Changing the loops of a nanobody against ribosomal silencing factor RsfS

The starting design was a 126-residue nanobody (VHH) directed at ribosomal silencing factor RsfS from Candidatus Tectomicrobia. Every structure here was modelled, and every verdict on binding is a prediction drawn from those models, with nothing measured.

Target sequence: MLSIEEKTRICALAADSRKANGILVLDVGPLSSIADRFLICSGSSDRQVRAIADAIREELSKQGEKPLAVEGYDQGTWILIDCADLILHVFDDETREFYNLEHLWHQAAKIDVAGLSPAPVAGG

Starting nanobody: EVQLVESGGGLVQAGDSLRLSCTASGRTAGIYAMAWFRQAPGKEREFVSVINLLIGRTDYADSVRGRFSISADSAKNTVYLQMNSLKPEDTAVYYCAVDRAALFSLSREEEYYAHWGQGTQVTVSS

Folding the sequences together gives this model.
């Protein structure tokens, strides 16, 4: 089992590898028992949204992790990947703006993800 | 396993208010929706209200819209049903139910709800 920190980092880097827009990690645990963290990002098309989701699932699989659920994949407008303590929300840009989870969860602290800056990562 | 405990039921007069609460405990991760259903004697269980905890949206049966209000305290996995202007027809056992997979819609269908509380009785006398 990956720690929440490793899981968050792996998923954020996977999304970034597919040029996801606005990768945002929220510490929702103090506000809800749905999960400890949300990772929110978006793509410009349904194909990119699915590609982001695919990259996330592939990288988790390499670590022996499998999601509890994946919803919305076929539509490609909002794909939810439930990894228990971490929930990934991959939107298209329009749908992200419409639901505005960032506003709904505005009291959650934002978590900085190492490796989205130019800092090196092992073996890459 | 998730456990649901309802409270706040009772005997009241027509026109009175009651507030029900339902708290989920145990395996609460991934619960996206909490709903209220009710069953009057000799009738089928019917949808009352639902709240989606992820997106904050709500829905109500037509028979209670404007009189009942659903709200939640997501940090405590607790949902509330504020019932105002109660009528004898509101007499029923009220059940809390939860769903883990209703991300994109607010389900009125009891078949979507895998976990149910034991219910709390609401009796409204005329």

Residues are numbered sequentially along each chain, without an antibody numbering scheme. All three binding loops met the target. In CDR1, Gly30 made a backbone-to-backbone hydrogen bond with target Ile34, and Tyr32 lay against target Leu80 and Ile87. In CDR2, Leu54 rested on target Phe38, Trp78 and His89 and had a backbone hydrogen bond to target Trp105. Binder Ile55 touched target Trp78 and Tyr99, and binder Arg57 lay along target Phe98 and Tyr99. In CDR3, Leu103 and Phe104 together covered target Glu71, Gly72, Trp78 and Leu80. Framework residues Ser74 and Asn77 met a target loop at Ser32 and Ser33. This design was the initial reference, the best so far, on which a candidate was built and against which it was judged.

The first candidate had arginine in place of Tyr32, valine in place of Ile55 and isoleucine in place of Leu103. Against the reference, it was predicted to bind worse. The original residues had covered target Trp78, Leu80 and their neighbours from all three loops. The candidate could not be placed reliably on the target, so its contacts were unknown and no single change could be blamed. It was dropped.

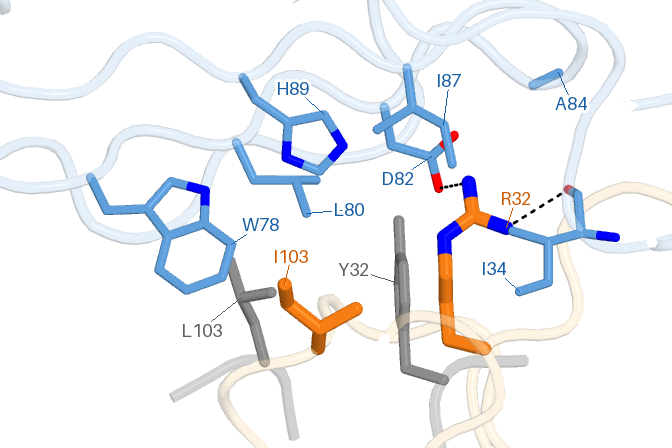
Arginine in place of Tyr32 and isoleucine in place of Leu103 near target Trp78, Leu80 and Ile87, with old side chains gray, new ones orange and target residues blue. The close-ups each come from a single predicted structure, whose polar contacts are dashed; the text follows the consensus of the predictions, so the two can differ.

With methionine in place of Gly56 and leucine in place of Phe104, predicted binding improved. In CDR2, Gly56 had only grazed the target's helical Leu104, whereas methionine packed against it. The binder's own Leu104, in CDR3, kept target Trp78 but gave up the ring's contacts with Glu71 and Gly72, and binder Tyr32 picked up target Ile34. Covering a leucine with a flexible nonpolar side chain plausibly helped, though the two changes were not separated. Both entered the reference.

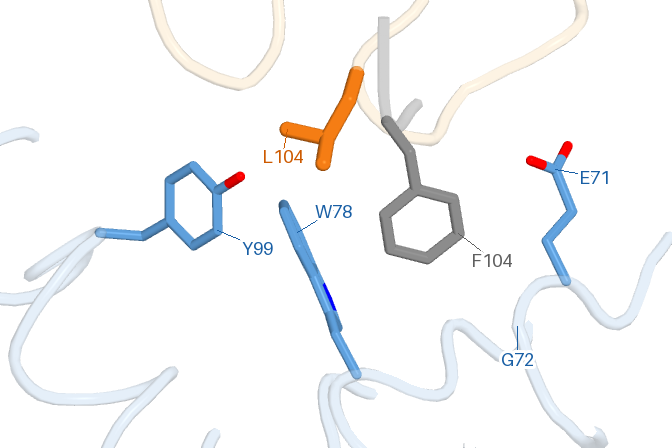
Leucine in place of binder Phe104, with target Glu71, Gly72 and Trp78.

In silico, the candidate with arginine in place of Ala29, isoleucine in place of Leu54 and proline in place of Leu103 gained affinity over the reference. Ala29 in CDR1 had made no lasting contact. Arginine hydrogen-bonded to the backbone of target Ser33, lay along Ile34 and Ala35, and formed a salt bridge with Asp36, putting both its long stem and its charged tip to use on that loop. Binder Ile54 traded three aromatic partners for target Ile34 while keeping the bond to Trp105. Binder Pro103 held target Leu80 but let go of Glu71 and Trp78. Elsewhere, binder Tyr32 shifted onto target Asp82, and framework Ala75 gained a backbone hydrogen bond with target Leu31. All three changes were carried forward.

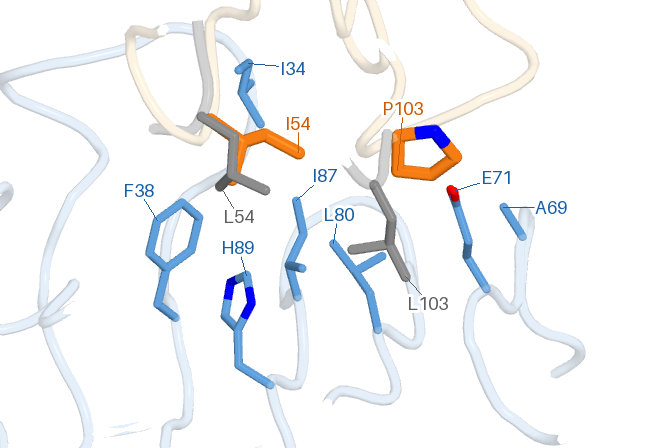
Isoleucine in place of Leu54 and proline in place of Leu103, with target Ile34, Phe38, Glu71 and Leu80.

Leucine in place of Ile31, valine in place of Ile54 and valine in place of Ala102 gave a far worse prediction than the reference. Binder positions 31 and 102 stayed at the fringe of the interface. Val54, one carbon smaller, kept the backbone bond to target Trp105 but no longer packed on Ile34. The bond from binder Ala75 to target Leu31 also went. Poorer filling at position 54 may have contributed, but this candidate did not isolate it. The reference stood.

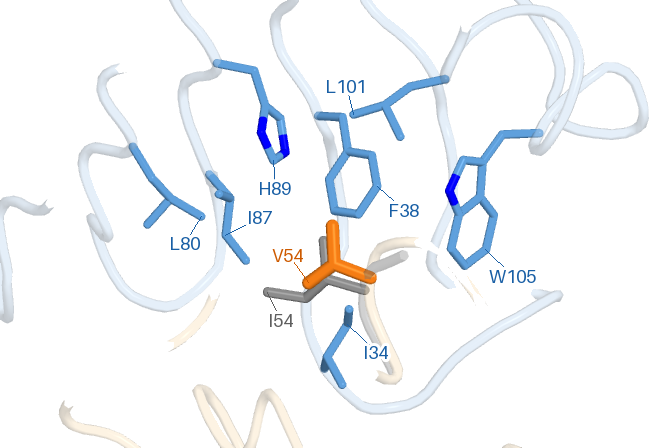
Valine in place of Ile54, with target Ile34, Phe38 and Trp105.

After arginine was put in place of Tyr32 and glycine in place of Arg57, modelled binding was reduced. Tyrosine had both touched and hydrogen-bonded to target Asp82. Arginine, despite its complementary charge, only brushed Asp82 and Ile87, and glycine removed a faint CDR2 contact with target Tyr99. Losing the hold on Asp82 was a possible cause, and neither change was kept.

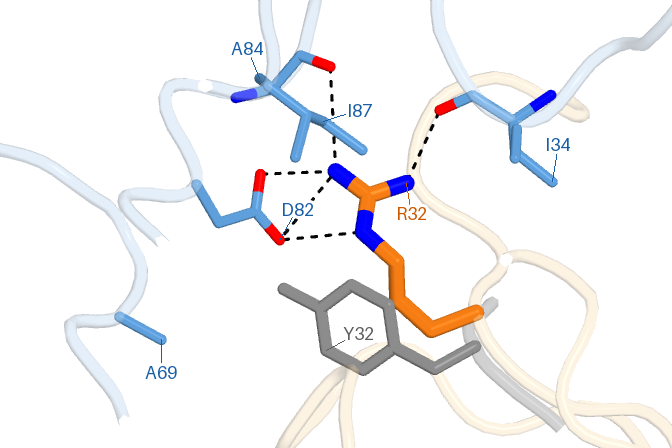
Arginine in place of Tyr32, with target Ile34, Asp82 and Ile87.

With aspartate in place of Ile55, computed affinity improved over the reference. Both side chains sat against target Trp78 from CDR2, and the only other difference was that binder Leu53 left target Ile34, so the contacts did not explain the gain. A short polar group might suit a partly exposed position, but that was conjecture. Asp55 joined the reference.

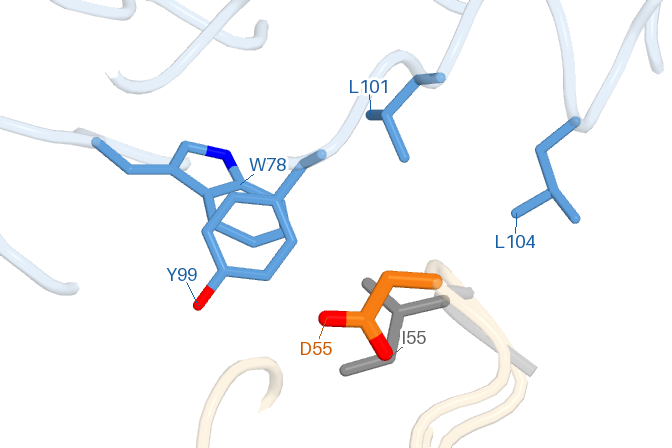
Aspartate in place of Ile55, with target Trp78 and Tyr99.

Leucine in place of Ile31, this time alone, was predicted to be worse than the reference. Either isomer merely skimmed target Ile34, and binder Leu53 regained its contact there. With no lost contact to account for the result, one possibility was that isoleucine's branching near the backbone helped shape CDR1. Ile31 stayed.

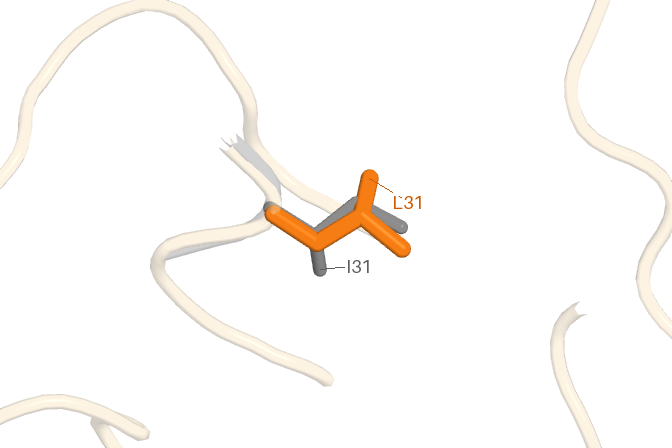
Leucine in place of Ile31, with no target residue near enough to draw.

With isoleucine in place of Arg29, predicted binding fell sharply. The hydrogen bond, packing and salt bridge along target Ser33 to Asp36 all disappeared, replaced by a contact with target Ala84. Binder Leu104 also lost a backbone hydrogen bond to target Glu71. As a lone change, this suggested that the target loop rewarded arginine's reach and charge, which a short hydrocarbon could not supply. Arg29 was retained.

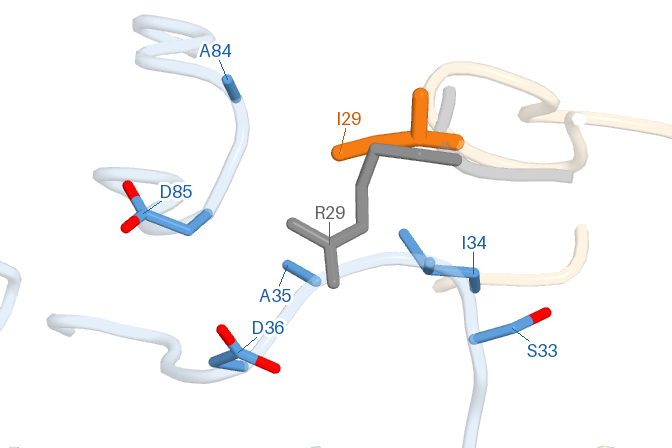
Isoleucine in place of Arg29, with target Ser33 through Asp36 and Ala84.

In silico, affinity with glutamate in place of Asp55 and glycine in place of Ser105 declined relative to the reference. The longer acid reached target Tyr99 as well as Trp78, while glycine gave up a marginal CDR3 contact with target Glu71. Either change could have added costly flexibility, one in a side chain and the other in the backbone. Both were set aside.

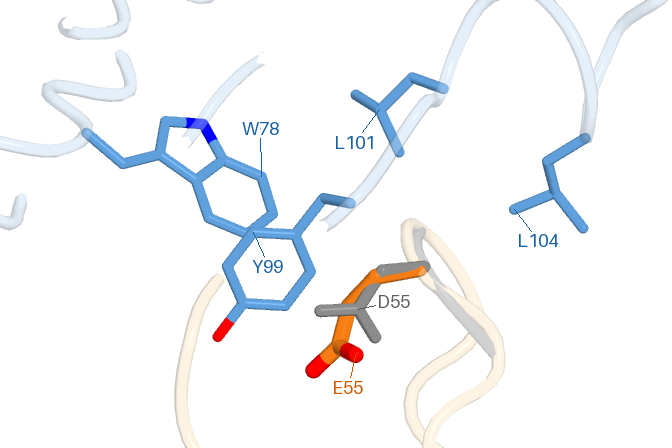
Glutamate in place of Asp55, with target Trp78 and Tyr99.

Leucine in place of Pro103, a return to the starting residue, was computed to bind worse than the reference. Proline by now rested on target Ala69, Glu71 and Leu80, all on strands. Leucine kept the latter two and added a backbone hydrogen bond to Glu71, but lost Ala69, and binder Met56 came away from target Leu104. Proline's ring restricts the backbone and may have held CDR3 in a favorable shape. It remained.

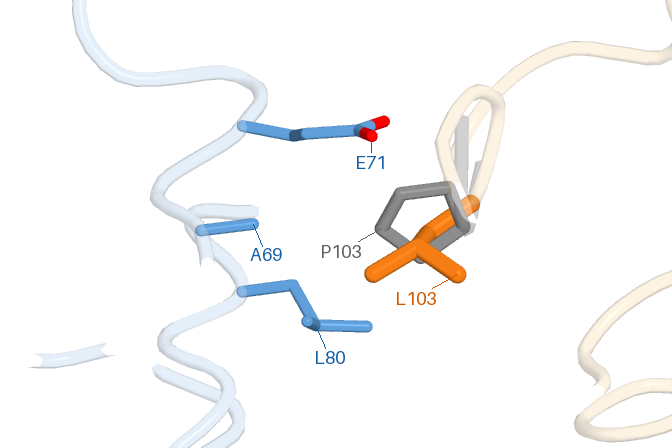
Leucine in place of Pro103, with target Ala69, Glu71 and Leu80.

With phenylalanine in place of Ile31, binding was expected to weaken. The ring made no more of target Ile34 than isoleucine had, but neighbouring contacts shifted. Binder Arg29 lost its hydrogen bond to target Ser33 and touched Asp85, while binder Gly30 gained a backbone bond with target Ile34. As with leucine, the effect seemed indirect, perhaps acting through the shape of CDR1. The change was not kept.

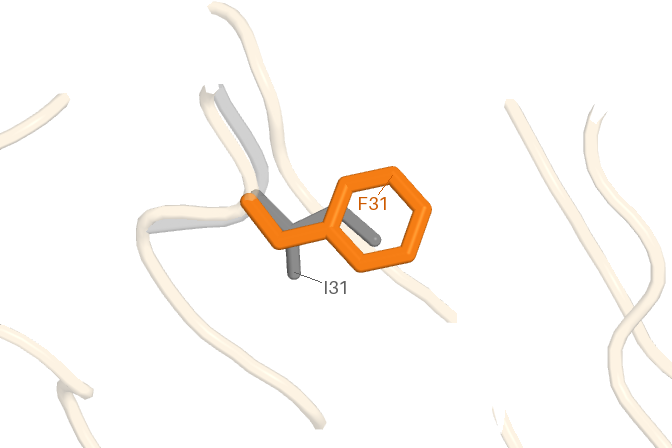
Phenylalanine in place of Ile31, with no target residue within drawing distance.

For phenylalanine in place of Pro103, modelled affinity dropped below that of the reference. The ring spread over target Glu71, Trp78 and Leu80 but missed Ala69. Binder Leu104 lost its packing on target Leu80, as did binder Tyr32 on target Asp82. Two larger nonpolar residues had now fared worse here, consistent with a preference for compact, rigid proline, which stayed.

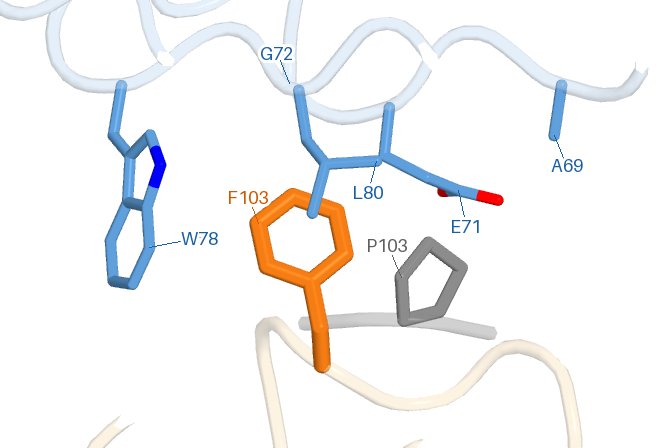
Phenylalanine in place of Pro103, with target Ala69, Glu71, Trp78 and Leu80.

Lysine in place of Tyr32 was predicted to be about equivalent to the reference. A salt bridge to target Asp82 replaced tyrosine's hydrogen bond and packing. Binder Gly30, Leu53 and Ile54 gained contacts, while binder Pro103 lost target Ala69. The aromatic ring therefore appeared dispensable when another side chain engaged the aspartate. With no clear gain, the reference kept Tyr32.

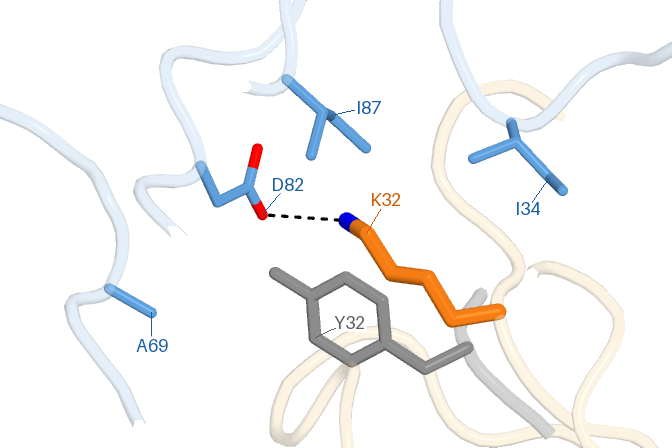
Lysine in place of Tyr32, with target Ile34 and Asp82.

After proline was put in place of Tyr32 and tyrosine in place of binder Leu104, predicted binding was greatly reduced. No dependable arrangement of the complex emerged, leaving only chemical inference. Proline cannot donate a hydrogen bond to target Asp82, and tyrosine might have fitted poorly where leucine had met target Glu71, Trp78 and Leu80. The candidate was discarded.

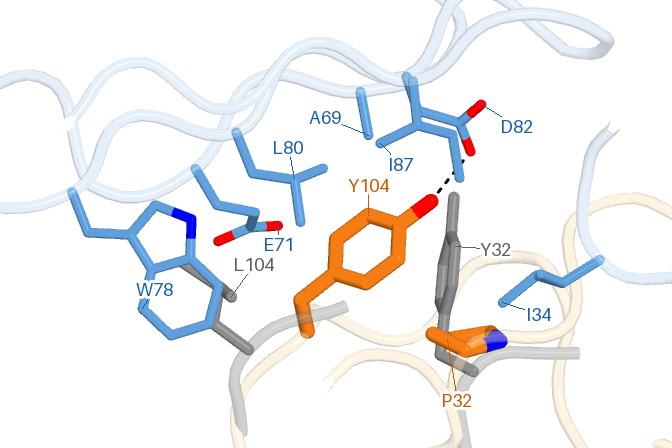
Tyrosine in place of binder Leu104 and proline in place of Tyr32, with target Glu71, Trp78, Leu80 and Asp82.

In silico, the candidate with serine in place of Arg29, glycine in place of Met56 and serine in place of binder Leu104 had far lower affinity than the reference. Its position on the target was too uncertain for contacts to be read. The changes removed side chains that had engaged target Asp36, Leu104 and Trp78, respectively, and probably weakened all three binding loops at once. None was carried forward.

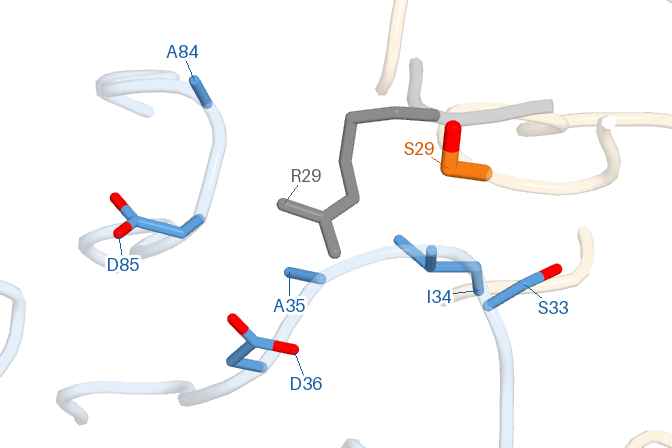
Serine in place of Arg29, with target Ser33, Ile34, Ala35 and Asp36.

Aspartate in place of Ala101 and serine in place of Ala102 gave a better prediction than the reference. Binder Asp101 came just within reach of target Glu71, where alanine had made no stable contact, and position 102 grazed that glutamate before and after. These contacts did not explain the improvement, particularly with one acid approaching another. An effect on the shape or solvation of CDR3 was possible. Both changes entered the reference.

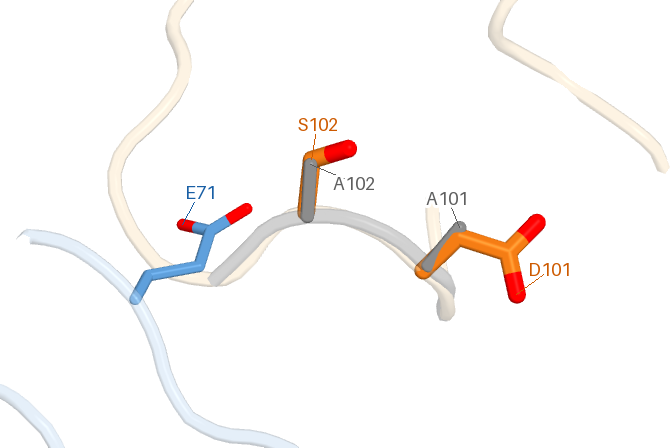
Aspartate in place of Ala101 and serine in place of Ala102, with target Glu71.

With arginine in place of Gly30 and leucine in place of Tyr32, computed binding was reduced. Binder Arg30 formed a salt bridge with target Asp82 and a backbone bond with Ser33. However, binder Leu32 left that aspartate and scarcely met target Ile34, and binder Arg29 lost its hold on target Ser33 and Ile34. The new salt bridge apparently did not repay the disruption to CDR1, and the reference was unchanged.

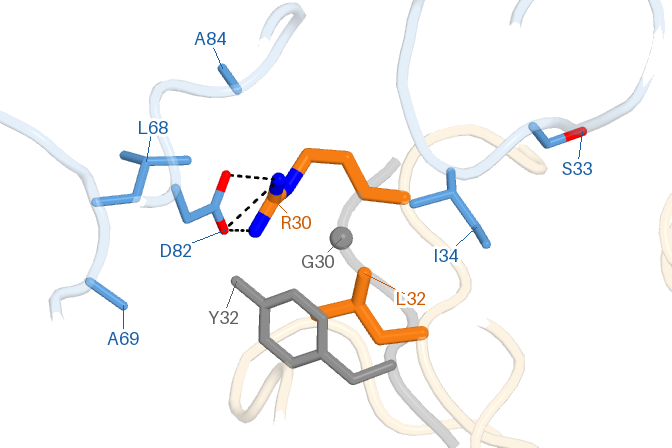
Arginine in place of Gly30 and leucine in place of Tyr32, with target Ser33, Ile34 and Asp82.

For glycine in place of Ala33, threonine in place of Ser105 and proline in place of Glu110, modelled affinity was on par with the reference. Binder positions 33 and 110 had no persistent target contact in either form, and position 105 stayed on the margin of target Glu71. Binder Ser102 gained a hydrogen bond to that glutamate without evident benefit. These changes were not adopted.

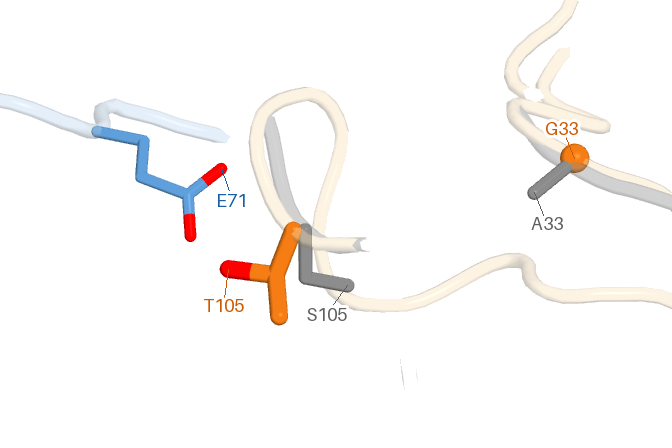
Threonine in place of Ser105 and glycine in place of Ala33, with target Glu71.

The best design overall was the reference established when Asp101 and Ser102 were added. It also differed from the start by Arg29, Ile54, Asp55, Met56, Pro103 and Leu104. It was predicted to bind far better than the starting nanobody, and its interface was modelled with confidence.

Final nanobody: EVQLVESGGGLVQAGDSLRLSCTASGRTRGIYAMAWFRQAPGKEREFVSVINLIDMRTDYADSVRGRFSISADSAKNTVYLQMNSLKPEDTAVYYCAVDRDSPLSLSREEEYYAHWGQGTQVTVSS

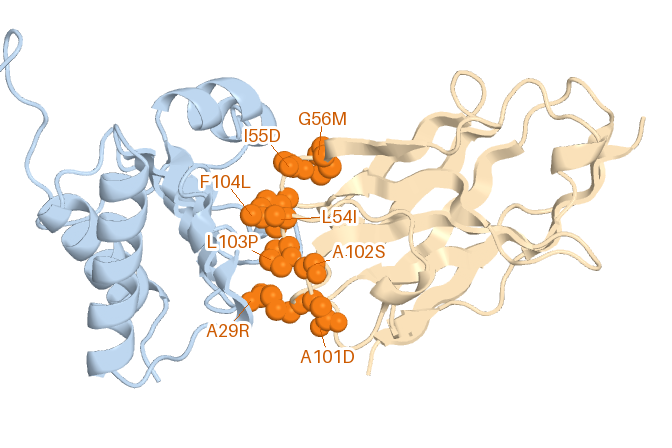
The whole final complex, with the target pale blue, the binder pale orange and side chains that differ from the start as orange spheres.

For this target, the predictions favored a long, positively charged arginine at binder position 29, running along the target loop from Ser33 to Asp36. At binder position 32 they favored a side chain that engaged target Asp82, with tyrosine and lysine serving about equally. In CDR2, the preferred set was isoleucine at 54 against target Ile34 and Phe38, a short aspartate at 55 beside target Trp78, and methionine at 56 on target Leu104, although only the aspartate was tested alone. In CDR3, compact proline at 103 and leucine at 104 covered the target strands around Glu71, Trp78 and Leu80, preceded by a polar pair at 101 and 102. Framework Ser74, Ala75 and Asn77 completed the interface along target Leu31 to Ser33.

The predictions argued against replacing binder Arg29 with a shorter uncharged residue, putting leucine or phenylalanine at 103, or exchanging binder Ile31 for either of those, even though it hardly met the target. An added hydrogen bond or salt bridge did not by itself signal a better design, especially when established contacts were lost nearby.